Scientist: A tryptophan on a strand of the target, the catalytic subunit of molybdopterin synthase from Alphaproteobacteria, lies against two helices of our minibinder.

The target is MIKISIQNEEFDVTAEIKQLSSKSIGAIATFCGMVRDSSKDSSLISLTLEHYPGMSEATLEEIAQKAKKEWPIDSITIVHRVGRLKPEEMIVFVGCASAHRHAAFDGCQYIMDYLKTDAPFWKAEETKGGRTWVSERENDKAAKKRWHLEESN

The starting binder is QEEEEEELEEKNYKRFRKLLKEVFEELKEKKEEFEEALRRGDEDDKGANERLFEAFKKMRNKLFKFIKKHFKNEKVIREAYKEFKKVFKKLLQ

This is the structural model for those sequences.
């Protein structure tokens, strides 16, 4: 099973985890991406996420299909929100279900790493100073620190 | 038929690159204009940011419309989108 949903509405993580469960599943690895206030003056009012419809869904489907090809993963769920989100709201849920924990963890991390680099999302931050599109430099640095270890983290 | 479609896609990709260059120059000029208005006191930070935000959004949508209208091959669409994001990254730096 591969479930891809790009949606405005909130999602229920517990319900998504239950949909990934079956008697043959030994592990479910999950990731939840959150809106955090990373501004220097801690004044984030909202984060707006926009996407390229059609291409976004196809890109996420391809990432999930490749994860299932690389590891023995039974089911994958990706739910990604778009629209205006507030601090502490969830942006994205990724769930990977497998008989084996290493496949679940690796699949989940693989999906998040490729989602961050390949998925066509645009982010705009709202503060008292108005709305600004998020710098690609900021996004590139965050992705590098998690995956490519450009710095010794 | 395939040769004609390939030739049309190549022509449209050249048109896309030309449009991308025009958008880059226009946004660069608008950025300079809004920054000058801020320095003169004709605009505050919020006003300048909102005007630049809308200018970027308008030009992004123009490029999205071009891609959607003129390209059918998903590989070509992704390549055009990647070039587009690269240009916007330069503008936001």
């Amino acid at each position: 099973m591969i479930k891809i949903s790009i949606q405005n509405e909130e999602f229920d993580v517990t319900a998504e985890i239950k949909q990934l469960s079956s008697k043959s599943i030994g592990a479910i690895a999950t990731f939840c991406g959150m809106v955090r206030d990373s501004s220097k003056d801690s004044s984030l009012i909202s984060l707006t996420l926009e996407h390229y419809p059609g291409m976004s869904e196809a890109t996420l489907e391809e990432i999930a299909q490749k994860a299932k090809k690389e590891w023995p993963i039974d089911s994958i769920t990706i739910v990604h929100r778009v629209g205006r989100l507030k601090p502490e709201e969830m942006i994205v849920f990724v769930g990977c279900a497998s008989a084996h924990r290493h496949a679940a963890f690796d699949g989940c991390q693989y999906i998040m790493d490729y989602l961050k680099t390949d998925a066509p999302f645009w982010k705009a931050e709202e503060t008292k100073g108005g709305r600004t599109w998020v710098s690609e430099r900021e996004n590139d640095k965050a992705a590098k620190k998690r995956w490519h270890l450009e710095e010794s983290n | 038929q395939e040769e004609e479609e390939e030739e049309l896609e190549e022509k449209n990709y050249k048109r896309f690159r030309k449009l991308l260059k025009e958008v880059f120059e226009e946004l660069k000029e608008k950025k300079e204009e809004f920054e000058e208005a801020l320095r003169r006191g004709d605009e505050d930070d919020k006003g300048a940011n909102e005007r630049l935000f809308e200018a970027f959004k308008k030009m992004r949508n123009k490029l999205f419309k071009f891609i959607k209208k003129h390209f059918k091959n998903e590989k070509v669409i992704r390549e055009a989108y990647k070039e587009f994001k690269k240009v916007f990254k330069k503008l936001l730096q």

Colleague: That is the target's W122, with W133 and Y52 nearby. All structures and outcomes here are computed, so real binding may differ.

Scientist: Take the binder swaps K to R at position 68 and Y to H at position 81. K68 grazes target Y52; Y81 contacts target Y52, M55, P120 and W122, hydrogen-bonding to W122.

Colleague: This variant scores above the start and becomes the baseline. H81 keeps those contacts, while R68 gains a backbone hydrogen bond to Y52. Binder I77 now meets Y52 and M55, so a snugger fit may explain it.

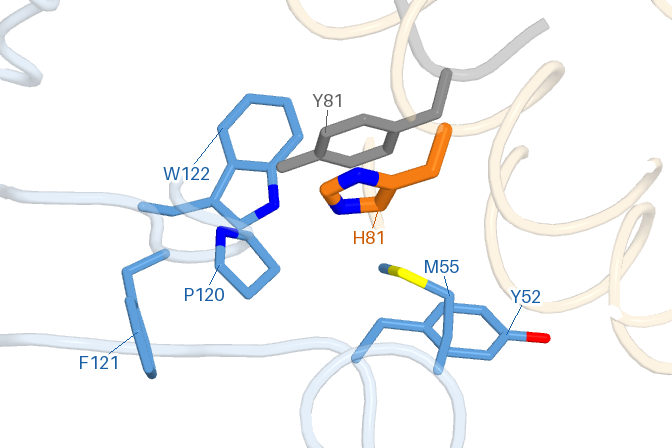
Y to H at position 81 beside target Y52, M55, P120 and W122, with the old side chain gray, the new orange and the target blue. Each close-up shows one of several predicted models, with close polar atoms joined by dashes; the text follows the consensus of the predictions, so the two can differ.

Scientist: What about E to D at position 50 and K to N at position 89? Binder E50 forms a salt bridge with target R131; K89 pairs with target E138, near the like-charged K141.

Colleague: The pair is predicted to be neutral, so the baseline stays. Both bridges go, but D50 still hydrogen-bonds to R131's backbone and N89 bonds to target E136's. Neither bridge seems essential.

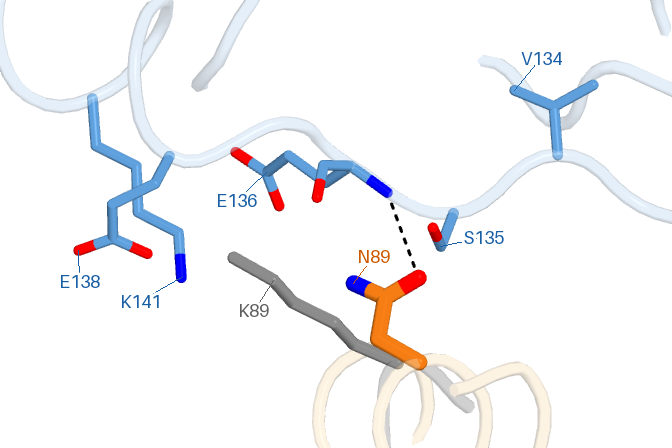
K to N at position 89, near target E136, E138 and K141.

Scientist: And K to Y at position 46, E to N at 50 and F to Y at 53? They touch target G129, G130 and R131, and A124, R131 and W133, respectively.

Colleague: It scores level with the baseline, which stands. Y53 keeps the ring's contacts and Y46 adds G130, while binder positions 50 and 54 lose their bridges to R131. This edge appears tolerant.

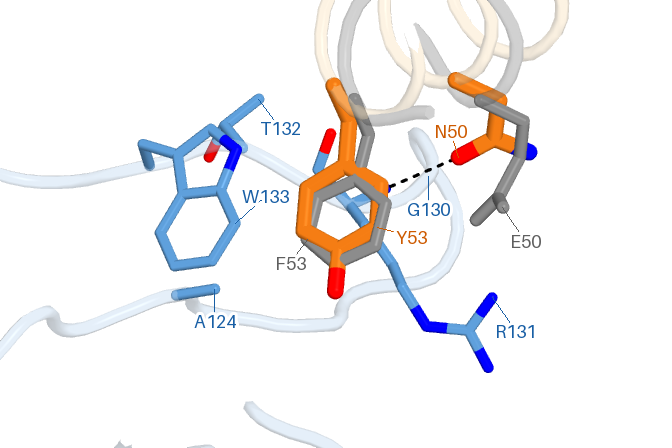
F to Y at position 53 and E to N at 50, beside target A124, R131 and W133.

Scientist: Consider F to M at position 56, R to K at 60 and L to I at 92. F56 touches both target tryptophans, R60 touches W122 and pairs with target E50, and L92 lies along target W133, V134 and S135.

Colleague: This is a better predicted binder, and the new baseline. M56 touches only W133, I92 keeps its neighbours, and K60 retains the bridge while reaching both tryptophans. Slimmer chains may fit better between those rings.

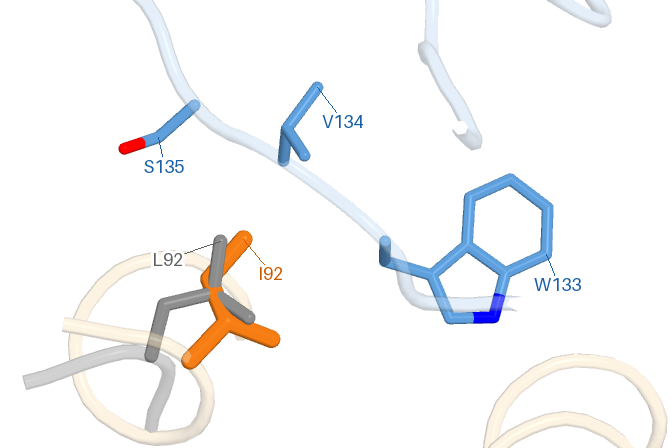
L to I at position 92, against target W133, V134 and S135.

Scientist: What of K to N at position 85 and I to R at 92? K85 rests on target W122 and hydrogen-bonds to the A119 and F121 backbone; I92 covers target W133 through S135.

Colleague: The variant scores far below the baseline and is dropped. No reliable complex emerges. Asparagine may be too short for those bonds, or arginine too polar for that patch.

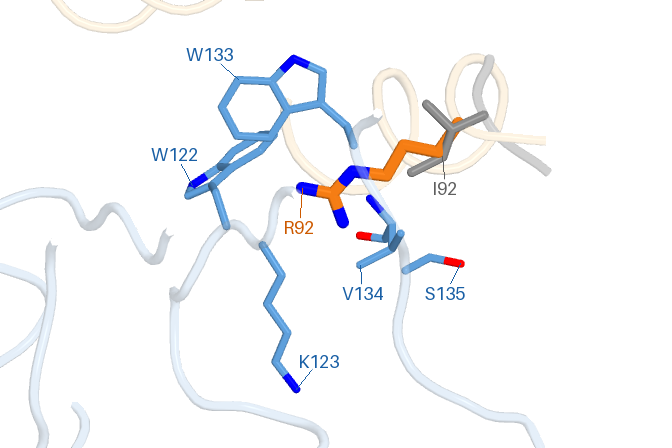
I to R at position 92, overlaid on the earlier pose near target W133, V134 and S135.

Scientist: Take K to S at position 57, I to M at 67 and K to R at 86. K57 contacts target E50 and W133, I67 touches target Y52, and K86 has no steady partner.

Colleague: Together they are predicted to be beneficial and join the baseline. S57 trades a salt bridge for a hydrogen bond to W133, though binder F53 loses its backbone bond there. M67 stays on Y52, and R86 remains unengaged. The contacts leave the gain unexplained.

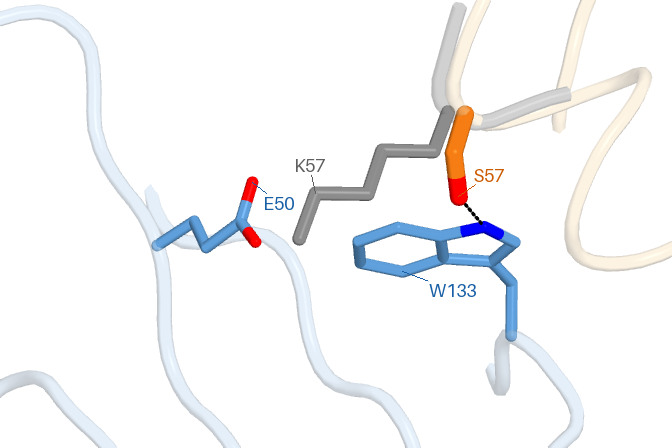
K to S at position 57, beside target E50 and W133.

Scientist: How about R to V at position 68, I to Y at 77 and K to N at 82? R68 bonds to target Y52, I77 touches Y52 and M55, and K82 bonds to target N153.

Colleague: It is predicted to bind far worse, with no trustworthy pose, so the baseline holds. Valine may give up support for Y52, or the added ring may crowd it.

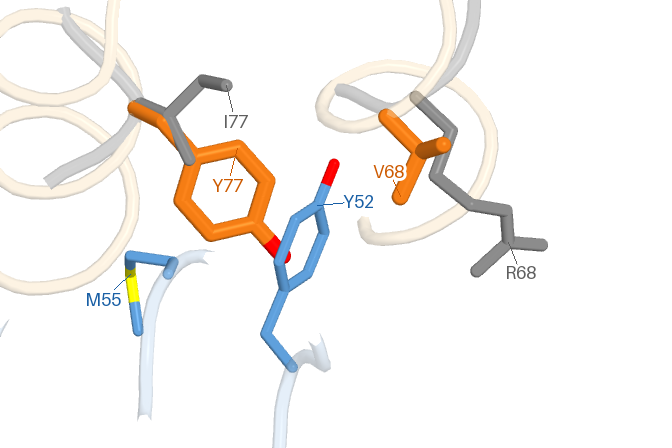
I to Y at position 77 and R to V at 68, overlaid on the earlier pose near target Y52 and M55.

Scientist: And L to K at position 19 with M to Y at 67? L19 has no lasting target contact; M67 rests on target Y52.

Colleague: That makes a much poorer predicted binder, which is discarded. Y67 still touches Y52, but binder R68 loses its hydrogen bond. The ring may disturb that corner, or K19 may unsettle the binder's fold.

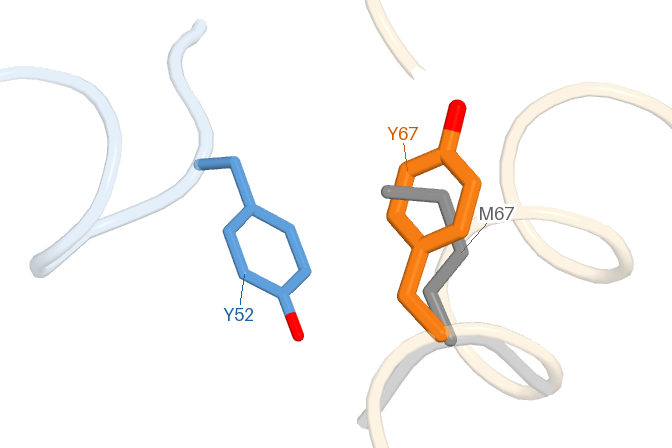
M to Y at position 67, beside target Y52.

Scientist: Consider F to S at position 53, F to W at 64 and R to D at 78. F53 covers target A124 and R131 through W133, F64 spans target Y52 and W122, and R78 pairs with target E62.

Colleague: The set is predicted to be strongly deleterious and is left behind. Its placement is uncertain. Serine removes a ring, tryptophan adds bulk and aspartate would face a like charge; any could hurt.

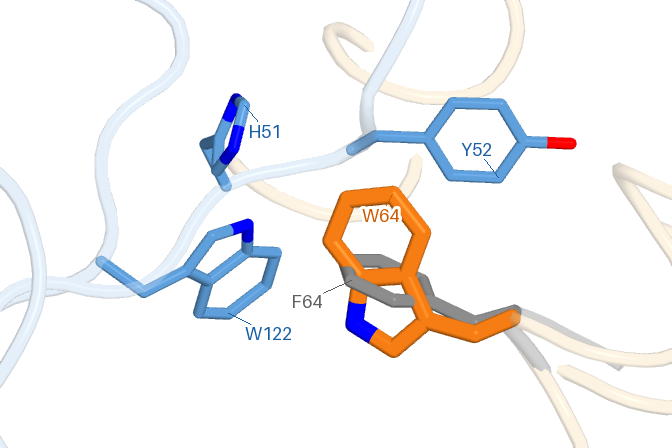
F to W at position 64, overlaid on the earlier pose near target H51, Y52 and W122.

Scientist: What about R to Q at position 78 and F to M at 84? R78 touches target M55 besides E62; F84 lies on target W122.

Colleague: This scores above the baseline and replaces it. Q78 keeps M55 and hydrogen-bonds to E62, which now pairs with binder K75. M84 stays on W122. The extra partner for E62 may help, though neither swap is isolated.

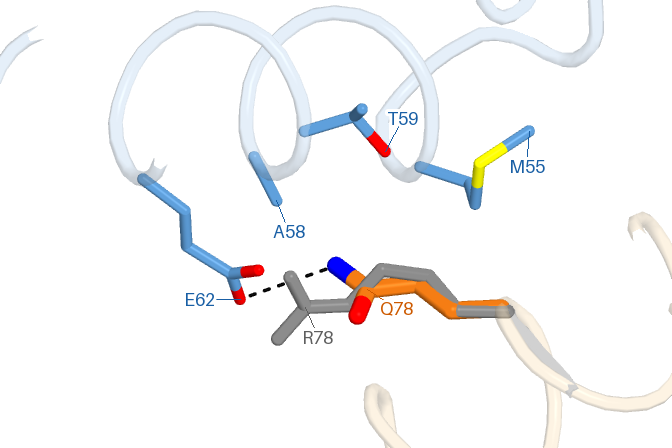
R to Q at position 78, near target M55 and E62.

Scientist: Take F to Y at position 53, K to L at 85 and K to R at 89. F53 lies on the target's W133 strand, K85 bonds to target A119 and F121, and K89 touches target S135.

Colleague: Predicted binding is much worse, so the baseline stays. L85 keeps W122 but loses the backbone bonds, R89 only brushes the target, Y53 loses T132, and binder S57 loses its bond to W133. Since Y53 was tolerated earlier, I suspect the leucine.

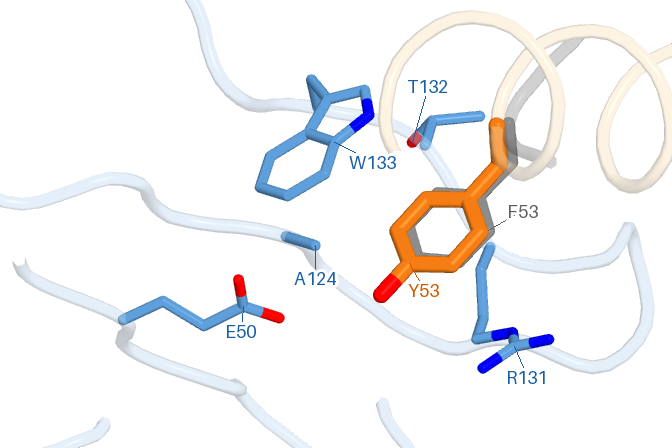
F to Y at position 53, beside target A124, R131 and W133.

Scientist: And F to I at position 53, M to A at 56 and H to R at 81? The first two touch target W133; H81 nestles against target M55, P120 and W122.

Colleague: It scores far below the baseline, docks unconvincingly and is rejected. Smaller residues may uncover W133, or arginine may fit poorly where rings sat.

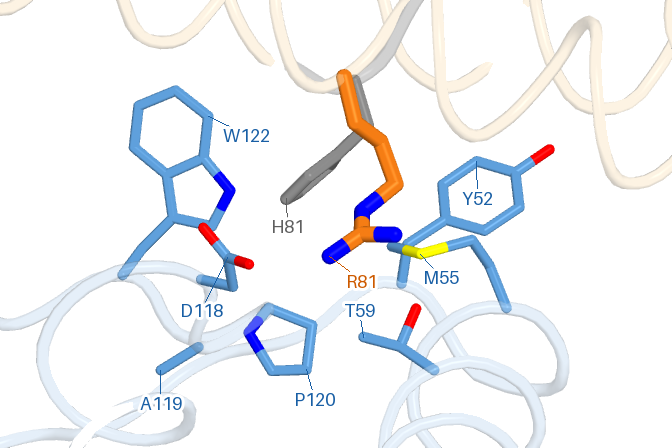
H to R at position 81, overlaid on the earlier pose near target M55, P120 and W122.

Scientist: What of D to S at position 45, F to L at 53 and R to H at 68? D45 skims target G129, F53 meets target W133, and R68 bonds to target Y52.

Colleague: Predicted to be strongly deleterious, these are not kept. No dependable pose results. Leucine may not replace a flat ring, though losing R68 could also explain it.

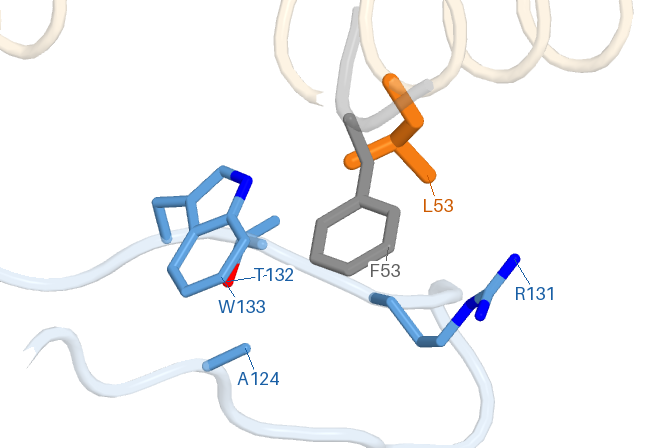
F to L at position 53, overlaid on the earlier pose near target A124, R131 and W133.

Scientist: Consider K to V at position 60 and F to V at 64. K60 contacts target E50 and both tryptophans; F64 touches target Y52 and W122.

Colleague: This is a far poorer predicted binder, without a credible pose, and the baseline remains. Valines probably cannot reach those rings, and cannot pair with target E50.

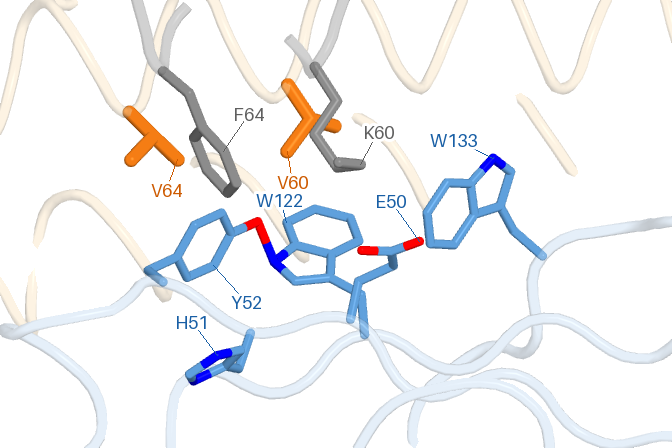
K to V at position 60 and F to V at 64, near target E50, Y52, W122 and W133.

Scientist: And F to R at position 64 with Q to A at 78? F64 sits between target Y52 and W122; Q78 bonds to target E62.

Colleague: It scores far below the baseline and is set aside, with no clear binding arrangement. Charge may suit that aromatic gap poorly, and alanine forfeits the hydrogen bond.

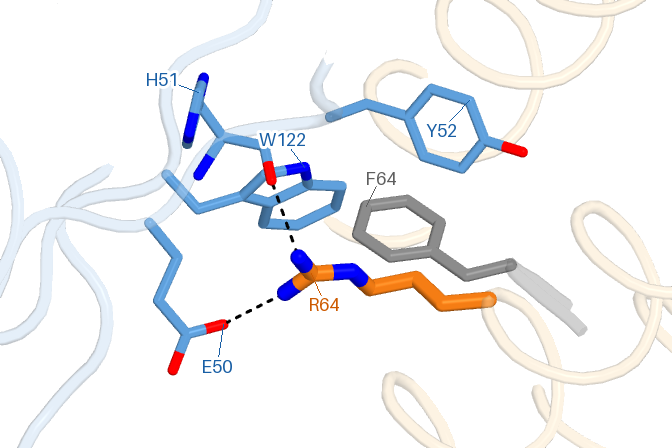
F to R at position 64, near target Y52 and W122.

Scientist: Which design comes out best?

Colleague: The baseline carrying M56, S57, K60, M67, R68, Q78, H81, M84, R86 and I92, which is predicted to bind far better than the start.

Its sequence is QEEEEEELEEKNYKRFRKLLKEVFEELKEKKEEFEEALRRGDEDDKGANERLFEAMSKMKNKLFKFMRKHFKNEKVIQEAHKEMKRVFKKLIQ

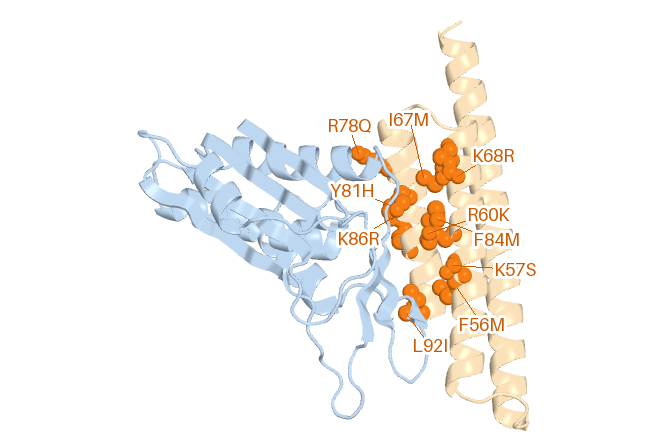
The final complex, with the target pale blue, the binder pale orange and changed side chains as orange spheres.

Scientist: So what does this target want?

Colleague: The predictions favor enclosing target Y52, W122 and W133. On the binder, that means an aromatic ring at 53, phenylalanine at 64, a compact hydrogen-bonding ring at 81, and nonpolar chains at 56, 67, 77, 84, 88 and 92. They also favor long basic residues at 60, 68 and 85, and a hydrogen-bond donor at 78, while binder positions 50 and 89 seem more forgiving. They disfavor shrinking the central anchors, adding bulk around Y52 or putting arginine on nonpolar patches, though each warning rests on swaps made together.